The starting design was a nanobody (VHH) of 116 residues directed against a bacterial DNA ligase, represented here by what may be a single domain of the enzyme.

Target sequence: MFTGLPPIVINAEEIDSPFAGKTVVLTGSLSQMSRDDAKARLVELGAKVAGSVSKKTDLVIAGEAAGSKLAKAQELGIEVIDEAEMLRLLGS

Starting nanobody: QVQLQESGGGLVQPGGSLRLSCAASGDISRIYIMGWYRQSPGKQRELVATISRLGSTLHVYSVKGRFTISRENAKNAWYLQMNSLKPEDTGVYYCHAFLGIRRHSWGQGTQVTVSS

Backbone model:
Amino acid sequence: MFTGLPPIVINAEEIDSPFAGKTVVLTGSLSQMSRDDAKARLVELGAKVAGSVSKKTDLVIAGEAAGSKLAKAQELGIEVIDEAEMLRLLGS
Amino acid sequence: QVQLQESGGGLVQPGGSLRLSCAASGDISRIYIMGWYRQSPGKQRELVATISRLGSTLHVYSVKGRFTISRENAKNAWYLQMNSLKPEDTGVYYCHAFLGIRRHSWGQGTQVTVSS
Repeated sequence: MFTGLPPIVINAEEIDSPFAGKTVVLTGSLSQMSRDDAKARLVELGAKVAGSVSKKTDLVIAGEAAGSKLAKAQELGIEVIDEAEMLRLLGS
Repeated sequence: QVQLQESGGGLVQPGGSLRLSCAASGDISRIYIMGWYRQSPGKQRELVATISRLGSTLHVYSVKGRFTISRENAKNAWYLQMNSLKPEDTGVYYCHAFLGIRRHSWGQGTQVTVSS
């Protein structure tokens, strides 16, 4: 039927985005959208979204009931933001 | 520079529908994300829905299933189809373009009033 949108080549180093080139981990439950929706948007803005926290992680986005990934981020001194701040960055 | 102009707001009864339009001009090829925001009296402006250059849509939970963001590339236009409107949807609706860090364009807003 209808095909998808035209392909866009995204170079993370060329995207002028607060998430460009960052390795980001999502944890916990988001109140405004699913984690899958947030992940897709972050990837489109140049982020690499990882499933686990490591020393390579640049940013953790923590929703409600965040568990061991949040604790790991705090142990490693990784920047943590909440959903409200993520939404502000997506809209600003 | 990107300039945005909203239209399609108005007064509607609960359960009704409206379609908002956002016409864009200028260097629209540089837009990464288009979005709709709303501001209710006494509240901060809040996200409603976005659509990316790839066509991926995101709707916040409070409107998911009732509102649909879309675009028409041939007209350089974006839309917000609003169905099953509730009084809580009352507010000024703004079209927003994200072009990069600290590079944003906003329309002037269009009033949506849902009242019996």

All structures and outcomes described here came from computational prediction, and none was measured at the bench. Residues are numbered sequentially along each chain, without an antibody numbering scheme.

The nanobody's CDR2 lay along a target helix, where Thr50 and the backbone of Ser56 hydrogen-bonded to the target's Arg41, Ser52 hydrogen-bonded to Glu44, and Leu58 rested against Met33 and Arg41. From CDR1, Ile33 met the target's Arg41 and Leu45, and Tyr32 met Ile15. CDR3 reached the target loop from Asp16 to Pro18 through Phe98 and Ile101, and the end of the target chain through His96 and His104. The framework also took part: Val60 and Tyr61 sat on the target loop from Ser31 to Ser34, Lys64 formed a salt bridge with Asp37, and Tyr37 touched Gly91.

Each candidate carried one replacement in the nanobody and was compared with the parent, the best design up to that point.

## Candidate 1: L58M

With L58M in CDR2, the nanobody was predicted to bind much more weakly than the starting design. Leu58 had packed against the target's Met33 and Arg41, whereas the methionine variant could not be placed with confidence. Methionine is also hydrophobic, but it is unbranched and more flexible, so shape may have mattered here. The starting design remained the parent.

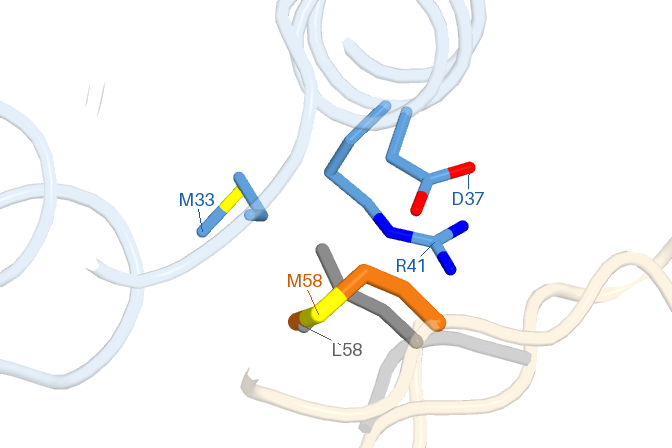
L58M beside the target's Met33, Asp37 and Arg41, with the old side chain in gray, the new one in orange and target residues in blue. Each close-up shows one of several predicted models, with close polar atoms joined by dashes; the text goes by what most predictions agree on, which may be fewer bonds.

## Candidate 2: I101L

Predicted affinity was far lower with I101L, and it was dropped. In CDR3, Ile101 had hydrogen-bonded through its backbone to the target's Asp16 while lying against Asp16, Ser17 and Pro18. The leucine variant gave no reliable pose. Leucine moves the branch one carbon away from the main chain, which may have made the loop less able to hold that backbone arrangement.

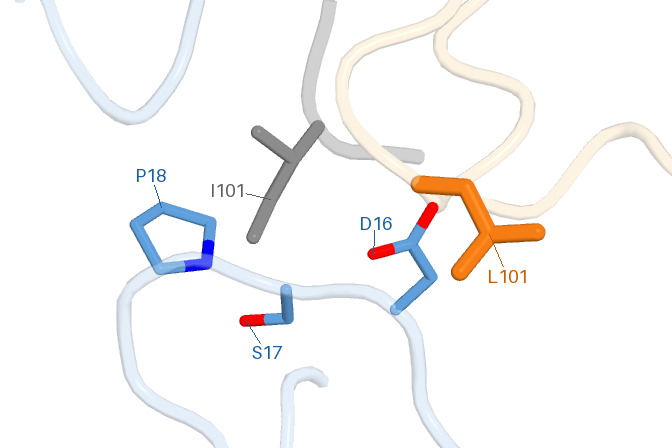
I101L laid onto the parent's pose, with the target's Asp16, Ser17 and Pro18.

## Candidate 3: S52L

S52L made binding much less likely, by the model, and the parent stood. The hydroxyl of Ser52 in CDR2 had formed a hydrogen bond with the target's Glu44. Leucine cannot make that bond and puts nonpolar bulk beside a carboxylate, either of which could explain why no dependable complex emerged.

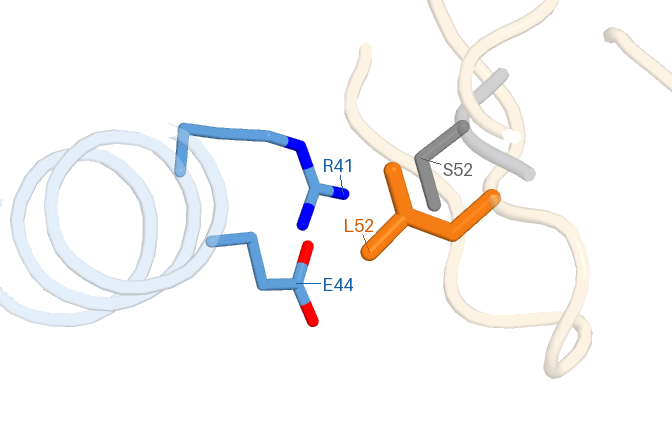
S52L near the target's Arg41 and Glu44.

## Candidate 4: I101T

The I101T candidate was predicted to bind much more tightly and became the parent. Thr101 kept the backbone-to-backbone hydrogen bond with the target's Asp16 and the contact with Pro18. Where isoleucine had offered only a nonpolar side chain, threonine's hydroxyl bonded to Asp16 and to the backbone of Ser17. Threonine shares isoleucine's branch at the beta carbon, so it probably preserved the loop's shape while better suiting these polar neighbors.

Elsewhere, the nanobody's Phe98 gained contact with the target's Leu90, and His104 and Trp106 with Gly91, while His96 lost its hydrogen bond to the Gly91 backbone.

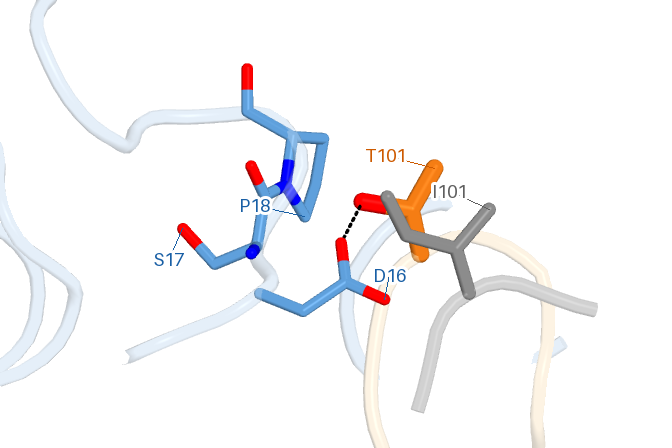
I101T against the target's Asp16, Ser17 and Pro18.

## Candidate 5: L58R

L58R lowered predicted affinity sharply relative to the new parent and was set aside. Leu58 had been resting on the target's Met33, Asp37 and Arg41. An arginine might in principle pair with Asp37, but the model found no convincing pose for it. A long, flexible, positive side chain was probably a poor fit next to Met33 and the like-charged Arg41.

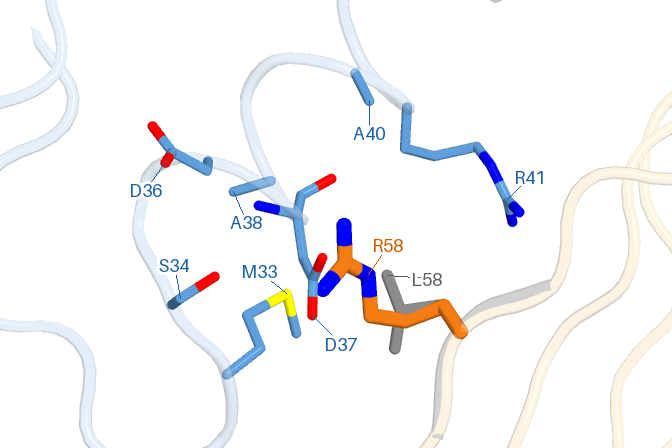
L58R laid onto the parent's pose, among target residues including Met33, Asp37 and Arg41.

## Candidate 6: F98Y

By the model, F98Y was far less likely to bind, so phenylalanine stayed. The Phe98 ring in CDR3 had sat against the target's Ser17, Pro18 and Leu90, and the tyrosine variant's placement was uncertain. Tyrosine adds only a hydroxyl, which suggests that this largely nonpolar spot lacked either the room or a hydrogen-bonding partner for it.

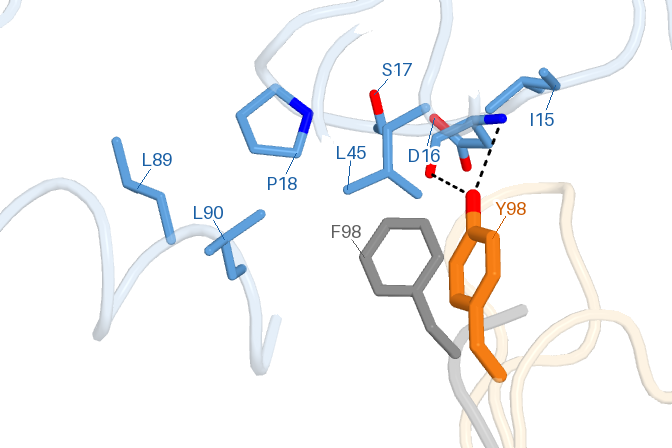
F98Y with surrounding target residues, including Ser17, Pro18, Leu45 and Leu90.

## Candidate 7: G100N

Much weaker binding was predicted for G100N, which was not kept. Gly100 in CDR3 had only grazed the target's Asp16, so lost contacts do not explain why the asparagine variant had no trustworthy pose. Glycine allows backbone angles that other residues resist, and the loop may have needed that freedom to position Thr101.

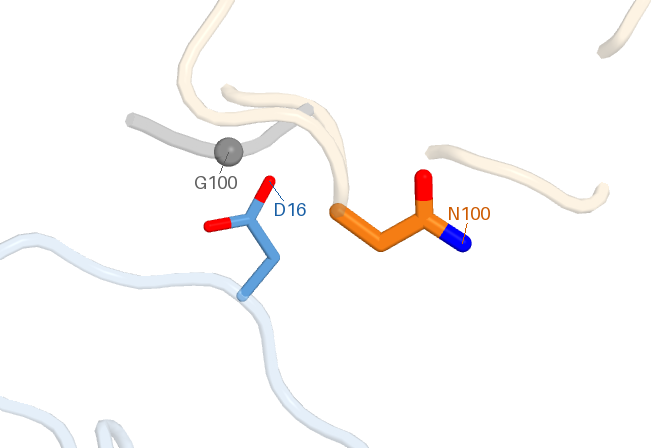
G100N laid onto the parent's pose, next to the target's Asp16.

## Candidate 8: T101K

T101K was predicted to bind far more weakly, leaving the parent unchanged. Thr101 had hydrogen-bonded to the target's Asp16 and Ser17 and touched Pro18. Lysine offered a charge opposite to that of Asp16, yet no confident complex resulted. Like leucine, it lacks a beta branch, and it also lacks threonine's short-reaching hydroxyl, so local geometry seems to have counted for more than charge.

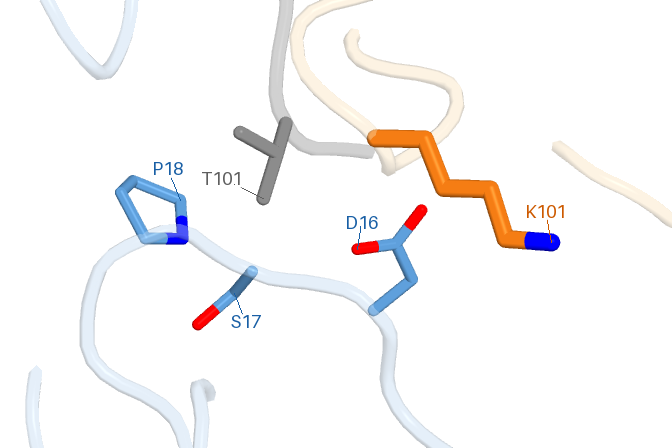
T101K laid onto the parent's pose, with the target's Asp16, Ser17 and Pro18.

## Candidate 9: T50S

Predicted affinity rose with T50S, and this candidate took over as the parent, carrying I101T with it. Both threonine and serine at this CDR2 position hydrogen-bonded to the target's Arg41, so the contacts do not account for the gain. Removing the methyl group may have eased crowding or let the hydroxyl turn more freely.

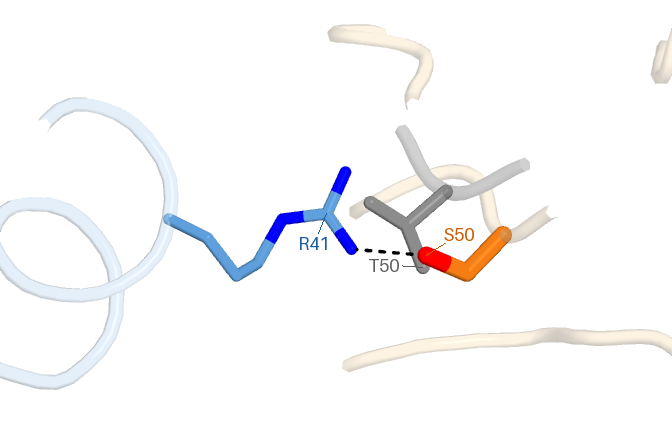
T50S beside the target's Arg41.

## Candidate 10: S56V

The model rated S56V much less likely to bind, and it went no further. In the parent, Ser56 of CDR2 bonded to the target's Arg41 through its backbone and to Glu44 through its side chain. Valine has no hydroxyl for Glu44, and its branched bulk may have disturbed the backbone bond as well. The variant could not be docked reliably.

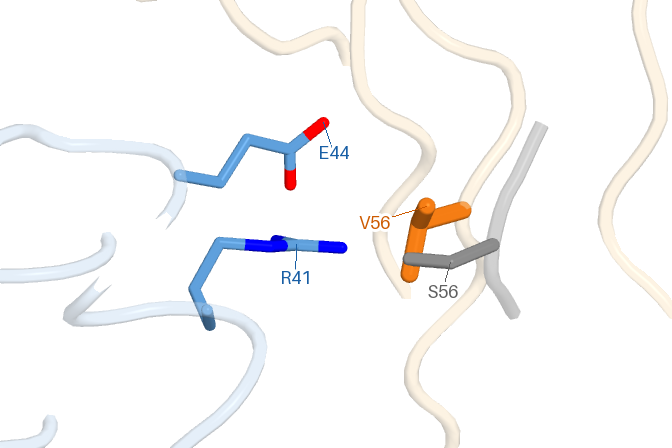
S56V near the target's Arg41 and Glu44.

## Candidate 11: L58I

L58I was predicted to bind more tightly and joined I101T and T50S in the new parent. Ile58 lay against the same target residues as Leu58, namely Met33, Asp37 and Arg41, so the contacts alone give no reason for the change. Taken with the methionine and arginine results, it suggests a preference for a compact, branched hydrophobe, with isoleucine perhaps fitting more snugly.

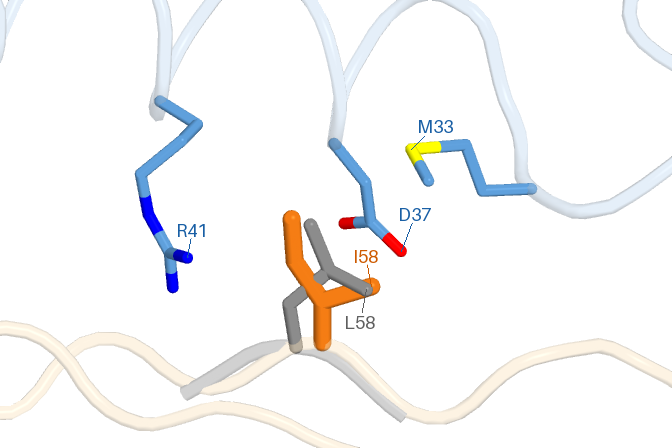
L58I against the target's Met33, Asp37 and Arg41.

## Candidate 12: L54Y

L54Y left predicted affinity about the same and was not adopted. Leu54 in CDR2 had touched the target's Glu44, and the larger tyrosine also reached Ile8 and Ile10. The nanobody's Ser56 gained a hydrogen bond to Arg41, but Phe98 lost contact with Pro18, and His104 with Ser92. These gains and losses may have offset one another.

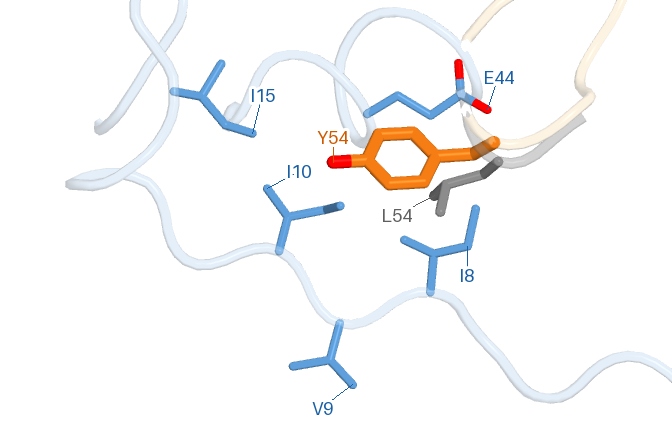
L54Y with target residues including Ile8, Ile10 and Glu44.

## Candidate 13: G100Y

For G100Y, predicted affinity fell far below the parent's, and glycine was retained. Where Gly100 had made little contact, Tyr100 leaned on the target's Ile10 and formed a backbone-to-backbone hydrogen bond with Asp16, but the pose shifted. The nanobody's Tyr32 picked up the target's Ile10 and Glu44, and Arg53 picked up Leu5. Meanwhile, Thr101 lost its own backbone bond with Asp16, and Phe98 left Pro18 and Leu90.

The new contacts apparently did not make up for the disturbance to CDR3. Together with G100N, this pointed to a need for glycine's small size or flexibility.

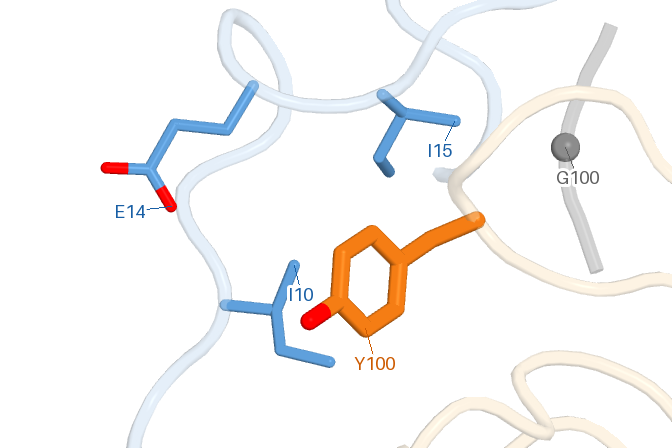
G100Y with the parent laid onto the new pose, near the target's Ile10, Glu14 and Ile15.

## Candidate 14: I33E

The I33E replacement was predicted to weaken binding and was discarded. Ile33 in CDR1 had packed against the target's Arg41 and Leu45. Glutamate stayed against Arg41 and formed a salt bridge with it, but gave up Leu45. The nanobody's Phe98 also lost Pro18 and Leu90, although Thr101 added a backbone hydrogen bond to Asp16. The nonpolar packing seems to have been worth more than the new ion pair.

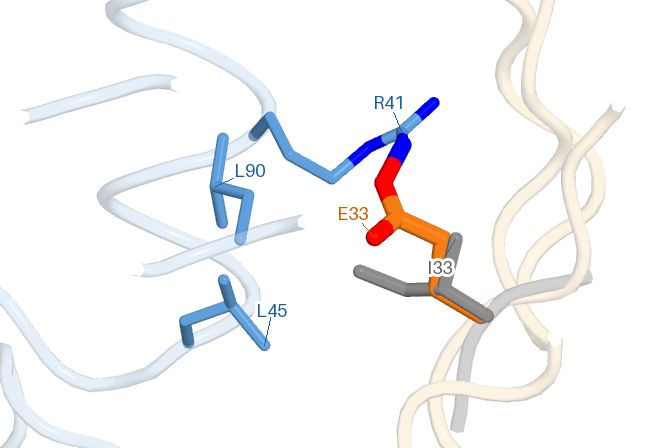
I33E among the target's Arg41, Leu45 and Leu90.

## Candidate 15: Y32L

With Y32L, predicted binding was essentially unchanged, and the parent was kept. Tyr32 in CDR1 had rested on the target's Ile15, while leucine rested on Leu45, trading one hydrophobic partner for another. The nanobody's Ser56 and Thr101 gained hydrogen bonds to Arg41 and Asp16, respectively, while Phe98 lost its packing on Pro18, and Thr101 on Ser17. An aromatic ring did not appear essential here.

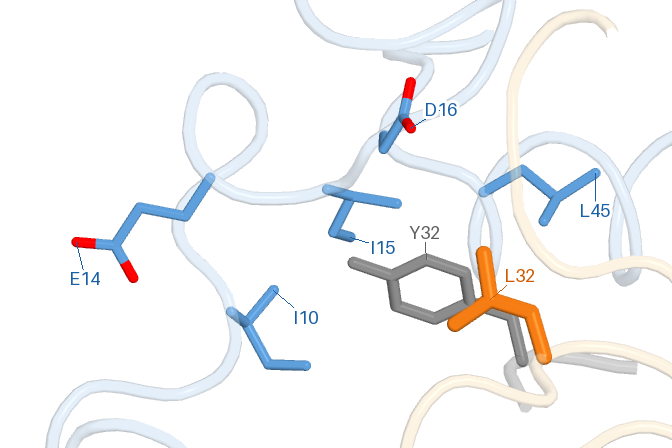
Y32L with target residues including Ile15 and Leu45.

## Candidate 16: Y32T

Y32T was much less likely to bind, by the model, and was not carried forward. Tyr32 had reached the target's Ile15, whereas the threonine variant yielded no credible pose. Since leucine had been tolerated, the position probably needed enough nonpolar bulk to reach Ile15 or Leu45, which the short, polar threonine lacks.

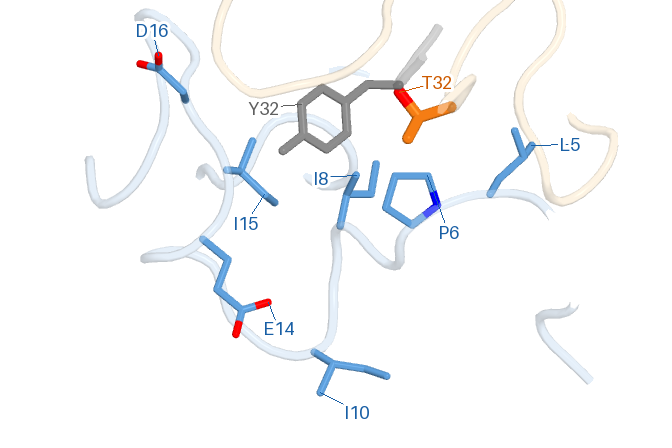
Y32T near target residues including Ile10, Glu14 and Ile15.

## Candidate 17: L54V

L54V made no appreciable difference to predicted affinity, so Leu54 remained. Valine touched the target's Glu44 just as leucine had. With smaller and larger side chains faring alike, this position seemed to place few demands on size.

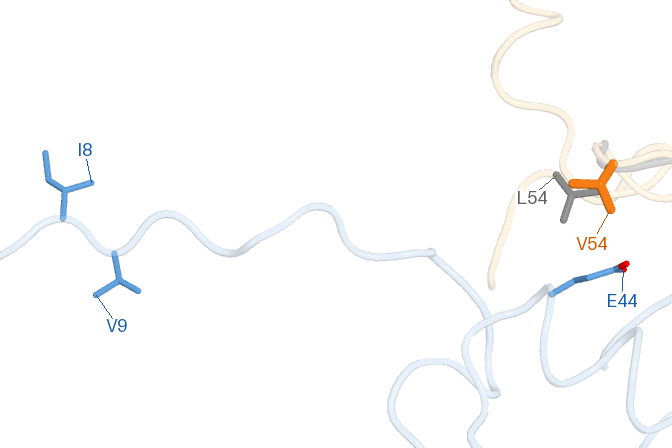
L54V beside the target's Ile8, Val9 and Glu44.

## The final design

The best design was candidate 11, T50S+L58I+I101T. It was predicted to bind much more tightly than the starting nanobody, and its interface was modelled with confidence.

Final nanobody: QVQLQESGGGLVQPGGSLRLSCAASGDISRIYIMGWYRQSPGKQRELVASISRLGSTIHVYSVKGRFTISRENAKNAWYLQMNSLKPEDTGVYYCHAFLGTRRHSWGQGTQVTVSS

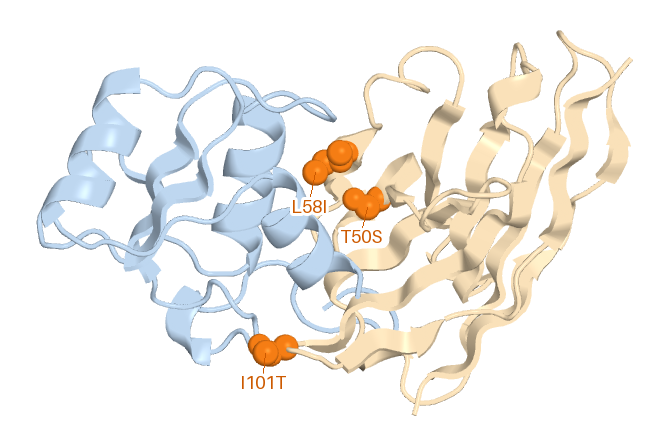
The final complex, with the target in pale blue, the nanobody in pale orange and the side chains that differ from the start as orange spheres.

## What the target wanted from a binder

Along the target's Arg41 and Glu44, the predictions favored small hydroxyl side chains, with serine at nanobody positions 50, 52 and 56. Beside these they favored branched hydrophobes: Ile58 against Met33, Asp37 and Arg41, and Ile33 against Arg41 and Leu45. Position 32 did best with a sizeable nonpolar group, tyrosine or leucine, while position 54 accepted valine, leucine or tyrosine.

At the target loop from Asp16 to Pro18, the predictions favored Thr101, beta-branched and able to hydrogen-bond, with Gly100 before it and Phe98 packed against Pro18, Leu45 and Leu90. The final model also had the nanobody's Tyr61 on the loop from Ser31 to Ser34 and Arg103 in a salt bridge with Asp16, though neither position was varied.

The predictions argued against hydrophobic replacements for Ser52 or Ser56, long flexible side chains at 58, added bulk at 100, a hydroxyl on Phe98 and a small polar residue at 32. They also disfavored the charged residues tried at 33, 58 and 101, even though each had an opposite charge nearby on the target.